# Mutating a minibinder against ferredoxin

The target is ferredoxin from Oleiharenicola lentus.

Target sequence: MATLADRLPLNVAGRFYVDSSCIDCDQCRTEAPDFFERDADTGTSFLKRQPDTADDVALVQQAAMNCATGSIGDDGA

Starting binder sequence: SEEEMFLRLFKKFLEKFPKKPNKRKVAEAFAKYMAKMHEFLSEETIKKAAENLKEYADKLSKEDLVLFLREVKKESPELFNEIIREYKKLS

The predicted pose of the binder on its target:
């Protein structure tokens, strides 16, 4: 489960975030490319945009469920 | 395929895990993922996973290797036994 205290710094403010447990698996960026981007300096993902429609929220929630290390949290706001 | 994705993710995990600040949390999460995928893994894929583990075993500290294997055994004793069986066949 992602931890808000470990939130990666490039995440834009909002409900969803990637924390430091991310292993750079690229699944979230593949599933939700409008919302996740890779930080090449750290080899991790971050949210570049927060979802604001129900469909986009569902897509990001799906990416969180599919994250192999549970690194996407939803308690950031 | 799911098996190809599993092996790719396992290799990435072995590479990154020793450097993560919360190793137990990361190892536990990945062990749960492995347990979930077990029903889709052929014997050949489990052999390849053991080969990947062997490749990285010398690069991992003893403590990190024990931590990871303990989490795998906790989440799936059967998968743990299958991986260890294949691992022991490697010289």
């Amino acid at each position: 489960m992602a931890t808000l205290a470990d939130r990666l710094p490039l995440n834009v403010a909002g409900r969803f975030y990637v924390d430091s447990s991310c292993i750079d698996c690229d699944q979230c960026r593949t599933e939700a490319p409008d919302f996740f981007e890779r930080d090449a300096d750290t080899g991790t993902s971050f949210l570049k945009r927060q979802p604001d429609t129900a469909d986009d929220v569902a897509l990001v929630q799906q990416a969180a469920m599919n994250c192999a290390t549970g690194s996407i949290g939803d308690d950031g706001a | 395929s799911e098996e190809e994705m599993f092996l790719r993710l396992f290799k990435k995990f072995l590479e990154k895990f020793p450097k993560k600040p919360n190793k137990r949390k990361v190892a536990e999460a990945f062990a749960k993922y492995m347990a979930k995928m077990h029903e889709f893994l052929s014997e050949e894929t489990i052999k390849k996973a053991a080969e990947n583990l062997k490749e990285y075993a010398d690069k991992l500290s003893k403590e990190d290797l024990v931590l990871f294997l303990r989490e795998v055994k906790k989440e799936s004793p059967e998968l743990f036994n299958e991986i260890i069986r294949e691992y022991k066949k490697l010289s």

All structures and mutation effects here are computed predictions, not measurements.

## Round 1

A colleague expects the binder mutation K25I to weaken binding. Does the prediction agree?

It does. In helix 2, K25 forms a salt bridge with target D19 and hydrogen bonds to target T3 and the M1 backbone. Isoleucine can do neither, which may explain why the variant has no reliable docking. The starting design remains the parent sequence, the best so far.

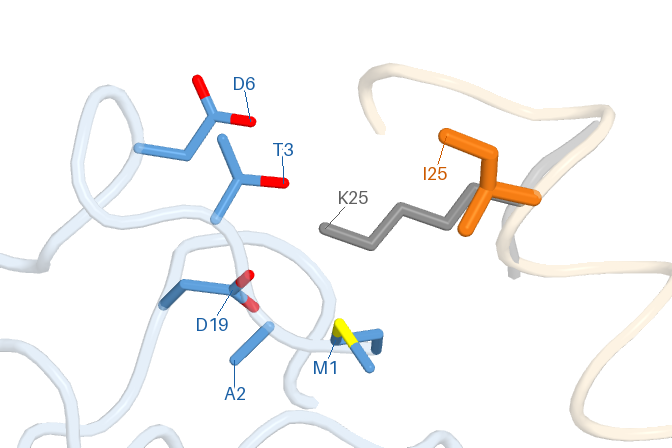
K25I is overlaid on the earlier pose near target M1, T3 and D19, with the old side chain gray, the new one orange and target residues blue. Dashes in these pictures mark polar contacts in a single prediction; the description keeps to bonds found in a majority of the models.

## Round 2

Which is predicted to bind more strongly, A29G or the parent sequence?

The variant, so A29G is kept. In helix 2, A29 rests against target T69, whereas glycine only grazes A68 and T69. Binder F30 now reaches T69, suggesting that losing the methyl group lets the helix settle closer.

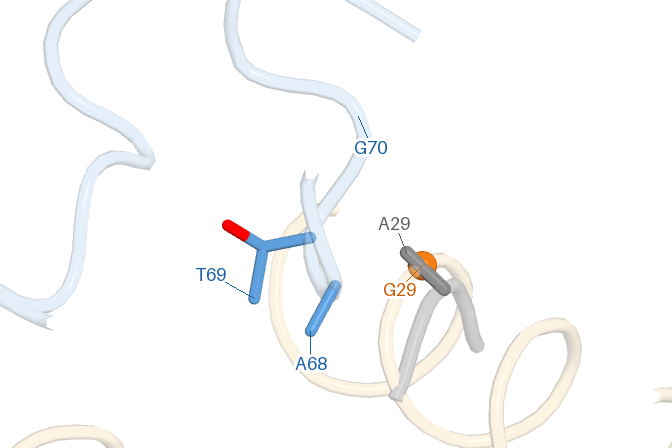
A29G is shown beside target A68, T69 and G70.

## Round 3

Say we introduce V26Y. Is the prediction a gain, a loss or no real change?

A large loss. V26, in helix 2, lies against target S21, and with tyrosine the model finds no dependable pose. The ring may be too bulky for this spot. Valine stays.

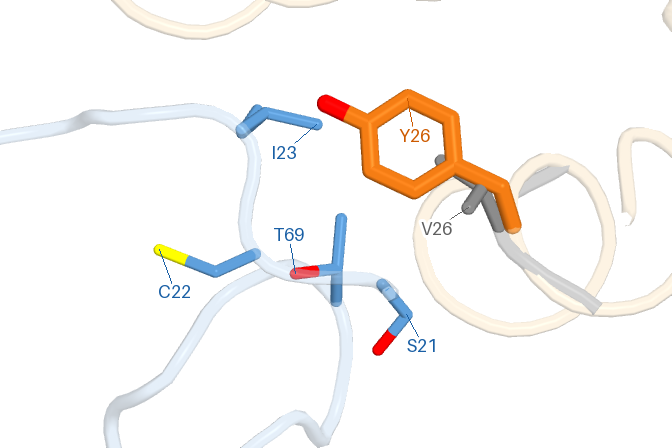
V26Y is overlaid on the earlier pose near target S21, I23 and T69.

## Round 4

Relative to the parent sequence, is V26I a tighter or looser binder in the model?

Much looser, and it is discarded. Isoleucine adds just one carbon, yet its docking is also uncertain. The fit against target S21 seems to depend closely on valine's size and shape.

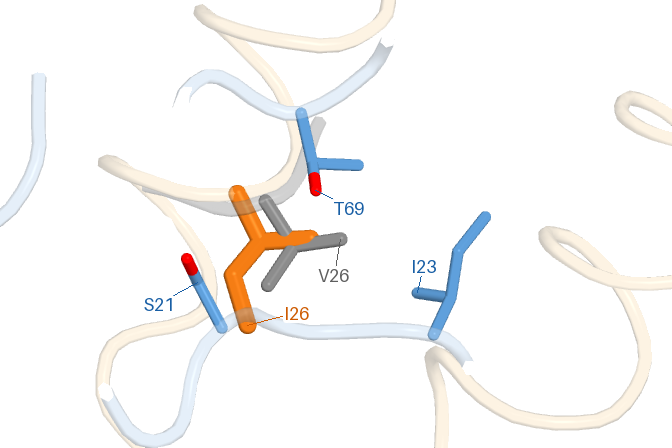
V26I is shown near target S21, I23 and T69.

## Round 5

Does L9I raise predicted binding?

It does, and it joins the parent sequence. In helix 1, L9 contacts target C25, while isoleucine covers both C25 and Q27. Branching nearer the backbone may suit this surface, even though binder K12 loses its contact with target I23.

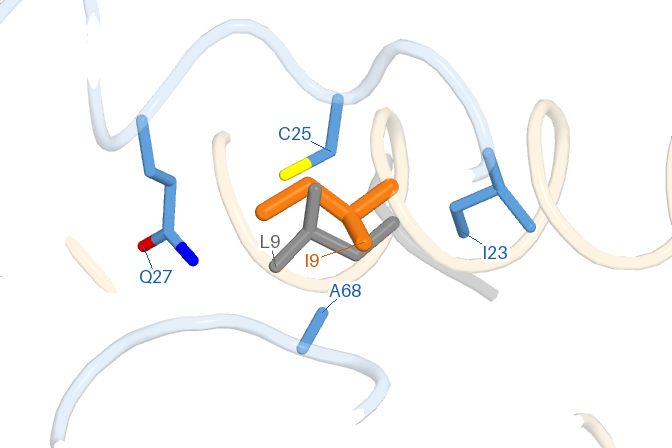
L9I is shown with target C25 and Q27.

## Round 6

How does K88E affect predicted binding?

Hardly at all, so it is not kept. Neither residue at this helix 5 position has a lasting target contact, which probably makes the charge reversal unimportant. Binder M5 loses touch with target Q27 at no evident cost.

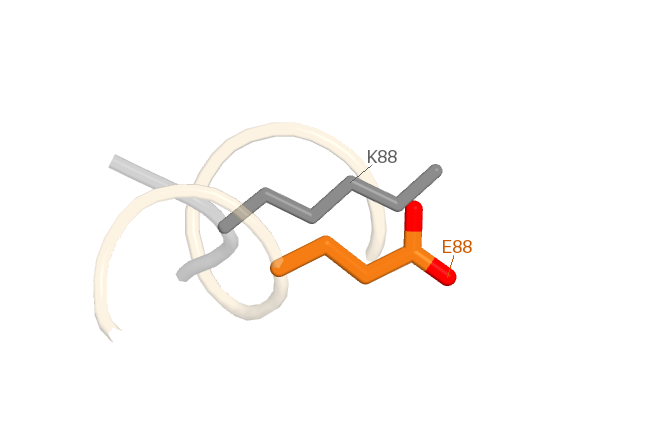
K88E is shown with no target residue close enough to draw.

## Round 7

A colleague thinks K16W will bind more poorly than the parent sequence. Is that the prediction?

Yes, and lysine stays. K16, in helix 1, leans on target I23. Tryptophan keeps that contact and adds D24, T42 and G43, while binder F30 gains target I23 and binder M5 loses target Q27. The contacts do not readily explain the decline, though losing a positive charge near an acidic surface might contribute.

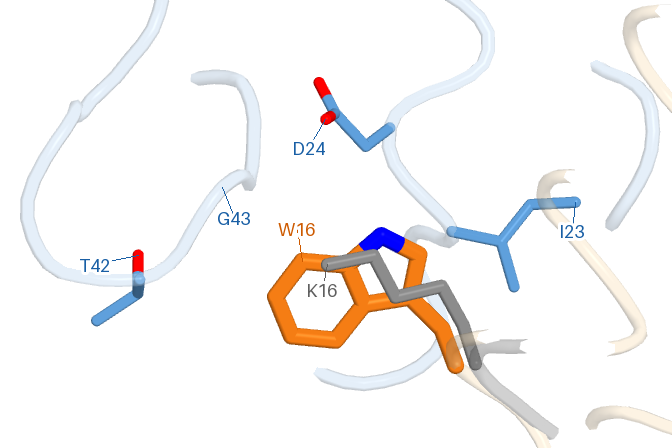
K16W is shown with target I23, D24, T42 and G43.

## Round 8

Rank F13Y against the parent sequence: which has the stronger predicted binding?

They look equivalent, so F13 remains. This helix 1 phenylalanine only brushes target I23. Tyrosine sits more fully against it, but the extra contact brings no clear benefit.

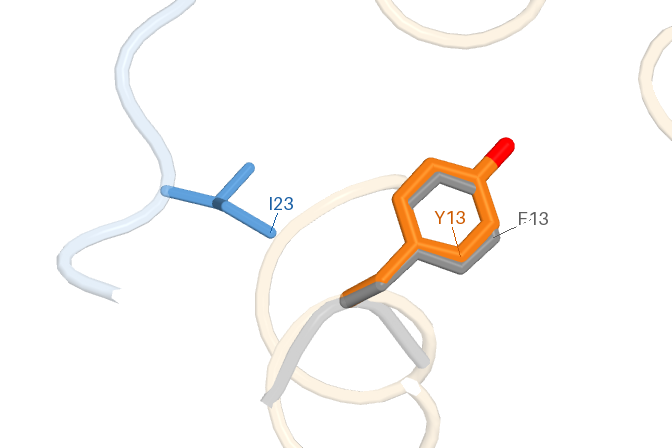
F13Y is shown beside target I23.

## Round 9

Suppose we make F30Q. Should we expect a gain, a loss or little change?

A large predicted loss, so it is dropped. The ring of F30, in helix 2, lies on target A68. With glutamine, a backbone-to-backbone hydrogen bond to A68 replaces that packing, and binder I9 loses target Q27. The bond apparently cannot make up for a broad nonpolar contact.

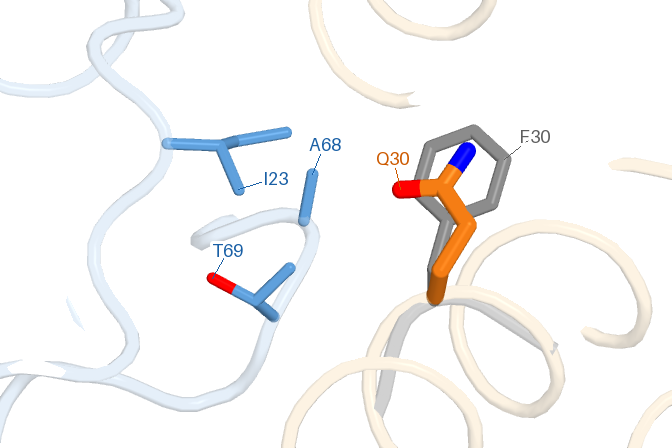
F30Q is shown near target A68 and T69.

## Round 10

With K25N, V26S and K36A together, is modelled binding tighter or looser?

Far looser, and none is kept. In the parent sequence's helix 2, K25 bonds to target T3, D6 and D19, V26 meets target S21, and K36 hydrogen bonds to the target's M65 backbone. The variant shortens all three side chains and has no trustworthy pose, so the blame cannot be divided.

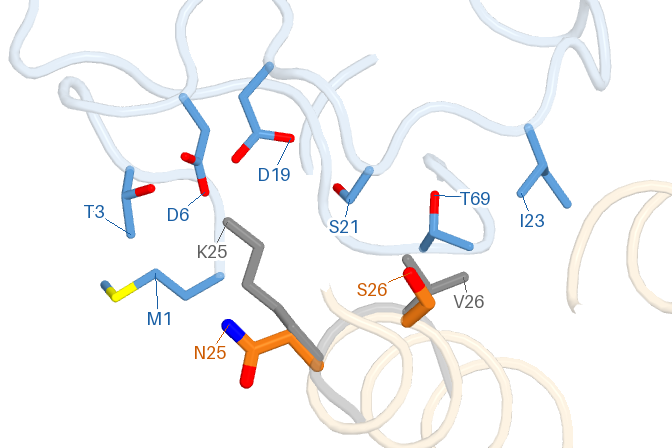
K25N and V26S are overlaid on the earlier pose near target T3, D6, D19 and S21.

## Round 11

Do K12M, K16H and K25R together raise predicted binding?

No, they lower it and are set aside. In helix 1, M12 touches target D24 and C25 but lacks lysine's salt bridge to D24, while H16 still meets target I23. R25 preserves the bonds to target T3, D6 and D19, and binder M5 loses target Q27. The missing salt bridge is a plausible cause, but no variant isolates it.

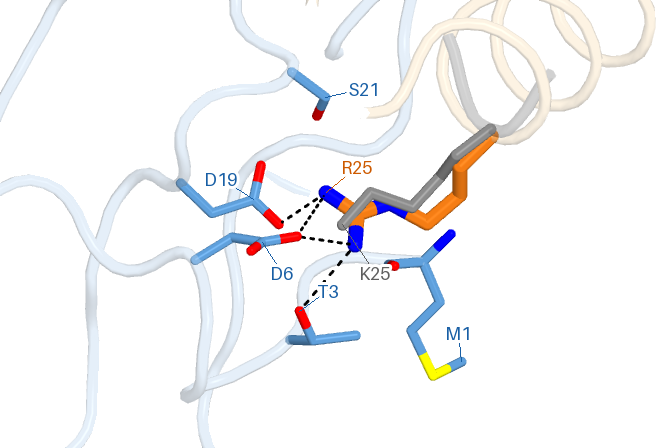
K25R is shown with target T3, D6 and D19.

## Round 12

What does F30V do to predicted binding?

It weakens it sharply, so F30 stays. Valine is nonpolar but scarcely reaches target A68 and T69, suggesting that this position needs size as well. Binder K25 gains a hydrogen bond to the target's M1 backbone, while binder K36 loses its bond to target M65.

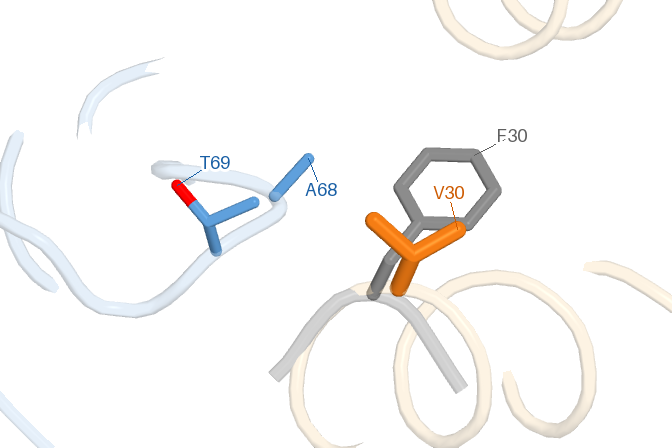
F30V is shown beside target A68 and T69.

## Round 13

A colleague expects Y33W, V66D and S76N together to weaken binding. Does the model agree?

No, it predicts stronger binding, and all three enter the parent sequence. In helix 2, W33 rests on target A68 as tyrosine did. Binder positions 66, in helix 4, and 76, in a loop, have no persistent target contact before or after. The larger ring might cover A68 better, but the contacts do not show which mutation helps.

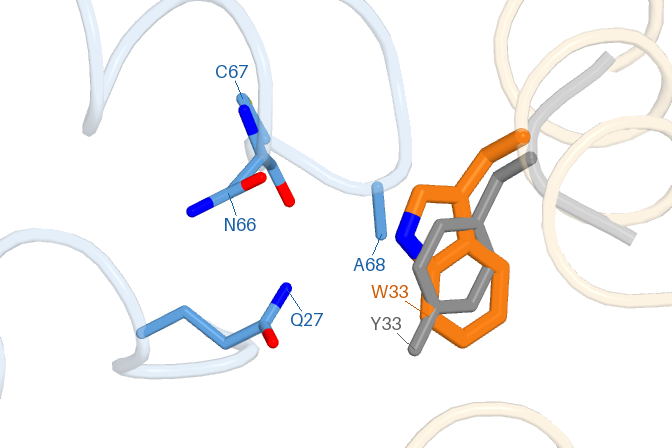
Y33W is shown near target N66, C67 and A68.

## Round 14

Which ranks higher for predicted binding, F17L or the parent sequence?

Neither, so F17 is retained. Neither side chain at this helix 1 position holds a contact with the target. Binder F13 slips off target I23 with little apparent effect.

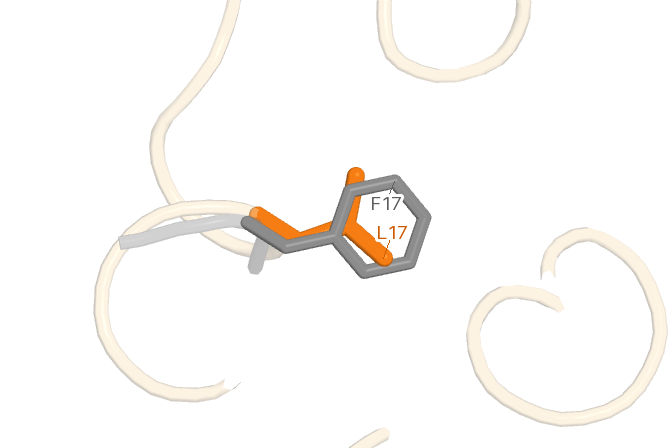
F17L is shown with no target residue close enough to draw.

## Round 15

Say we combine K25Y, V26F and K36F. Does the model give a gain, a loss or no real change?

A large loss, with no convincing pose, so the set is discarded. Rings replace the lysines that bond to target T3, D6, D19 and M65, and the valine on target S21. Lost charge and crowding could both contribute.

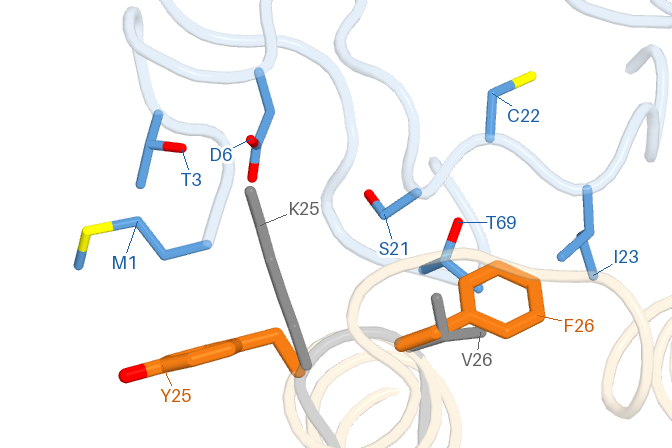
K25Y and V26F are overlaid on the earlier pose near target T3, D6 and S21.

## Round 16

Is a variant carrying K16L, K25N and W33Y expected to bind more tightly or more loosely?

Much more loosely, and it is not adopted. L16 still meets target I23 and Y33 still meets target A68, but the short, neutral N25 loses the bonds to target T3, D6 and D19. Binder K12 and N22 gain hydrogen bonds to target D24 and S21 respectively, while binder F13 leaves target I23 and binder K20 leaves S21. Losing K25 is the likeliest cause given round 1, although the other mutations may contribute.

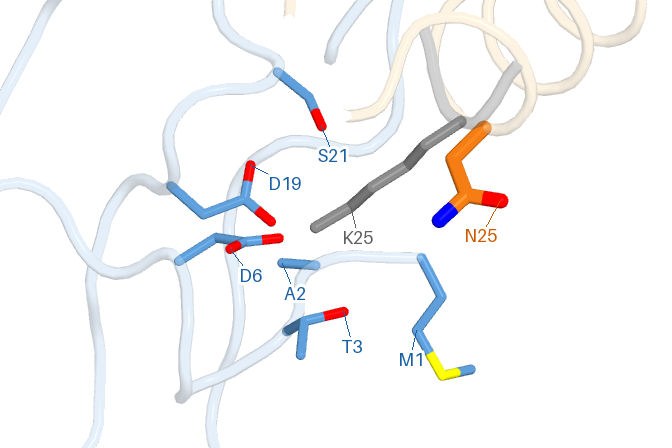
K25N is shown near target T3, D6 and D19.

## Round 17

Does combining K12M, K20R and G29A raise predicted binding?

No, it falls steeply, and the parent sequence stands. M12 spreads over target I23, D24 and C25 but forfeits the D24 salt bridge. In the binder's loop, R20 keeps lysine's hydrogen bond to the target's S20 backbone but loses the one to C22. A29 again presses on target T69, undoing round 2.

Neighbors shift too: binder V26 moves from target S21 to T69, and binder N22 bonds to target D6 as K25 lets go of it. The binder may be sitting differently, but no single mutation can be blamed.

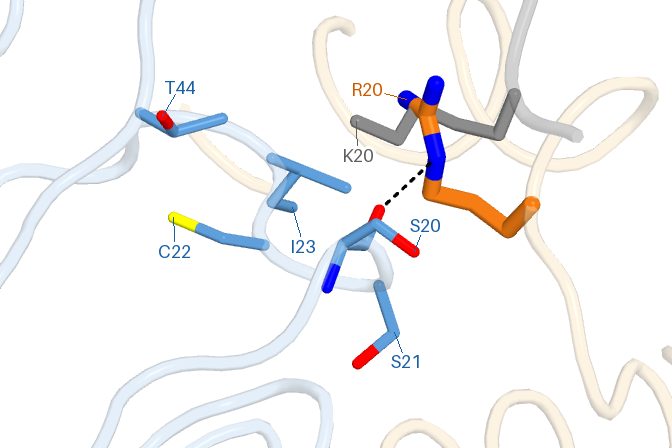
K20R is shown with target S20, S21, C22 and I23.

## Round 18

How is predicted binding affected by F30N?

It drops greatly, so the mutation is rejected. Phenylalanine covers target A68 and T69, which the small, polar asparagine only skims. A new contact between binder W33 and target C67 does not compensate. As with glutamine and valine, the missing ring is the likely reason.

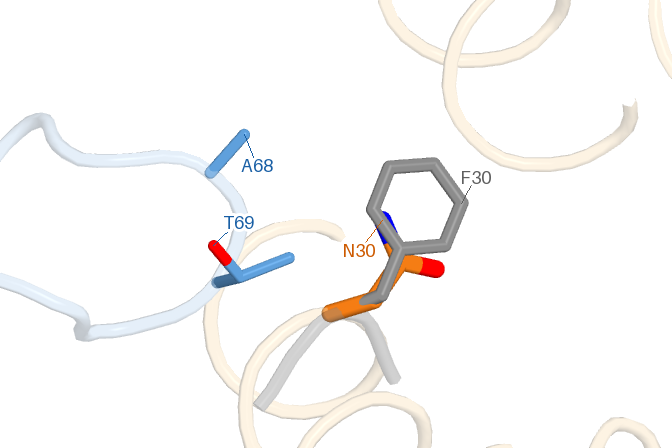
F30N is shown beside target A68 and T69.

## What this target wants

The best design carries L9I, A29G, Y33W, V66D and S76N. Its predicted binding is far better than the starting design's, and its interface is modelled with confidence.

Final binder sequence: SEEEMFLRIFKKFLEKFPKKPNKRKVAEGFAKWMAKMHEFLSEETIKKAAENLKEYADKLSKEDLDLFLREVKKENPELFNEIIREYKKLS

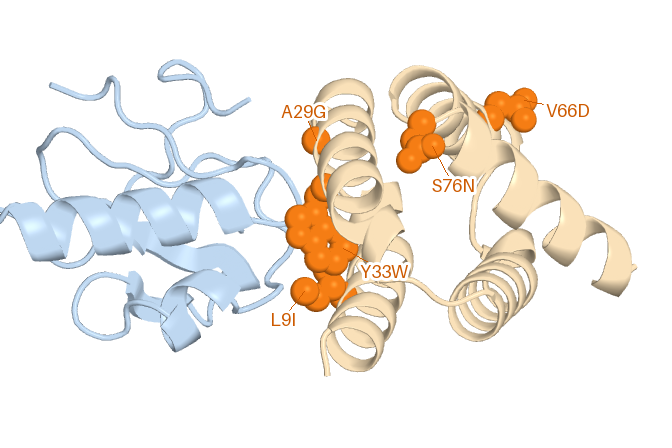
The final complex shows the target in pale blue, the binder in pale orange and side chains that differ from the start as orange spheres.

The predictions favor long, positively charged side chains facing the target's aspartates: K25 at D6 and D19, K12 at D24, and R8, never varied here, at D26. Binder K20 and K36 add hydrogen bonds to the target backbone, at S20 and C22 and at M65 respectively, though both are changed only alongside other mutations.

The favored packing puts F30 on target A68 and T69, with glycine at binder position 29 and an aromatic ring at 33, where tryptophan arrives as part of a successful set. V26 suits target S21, and I9 suits target C25 and Q27. Binder K16 and F13 meet target I23, with tyrosine tolerated at 13.

The predictions argue against neutralizing K25, enlarging V26, putting tryptophan at 16, or replacing F30 with a smaller or polar residue. Extra contacts alone do not guarantee a better prediction.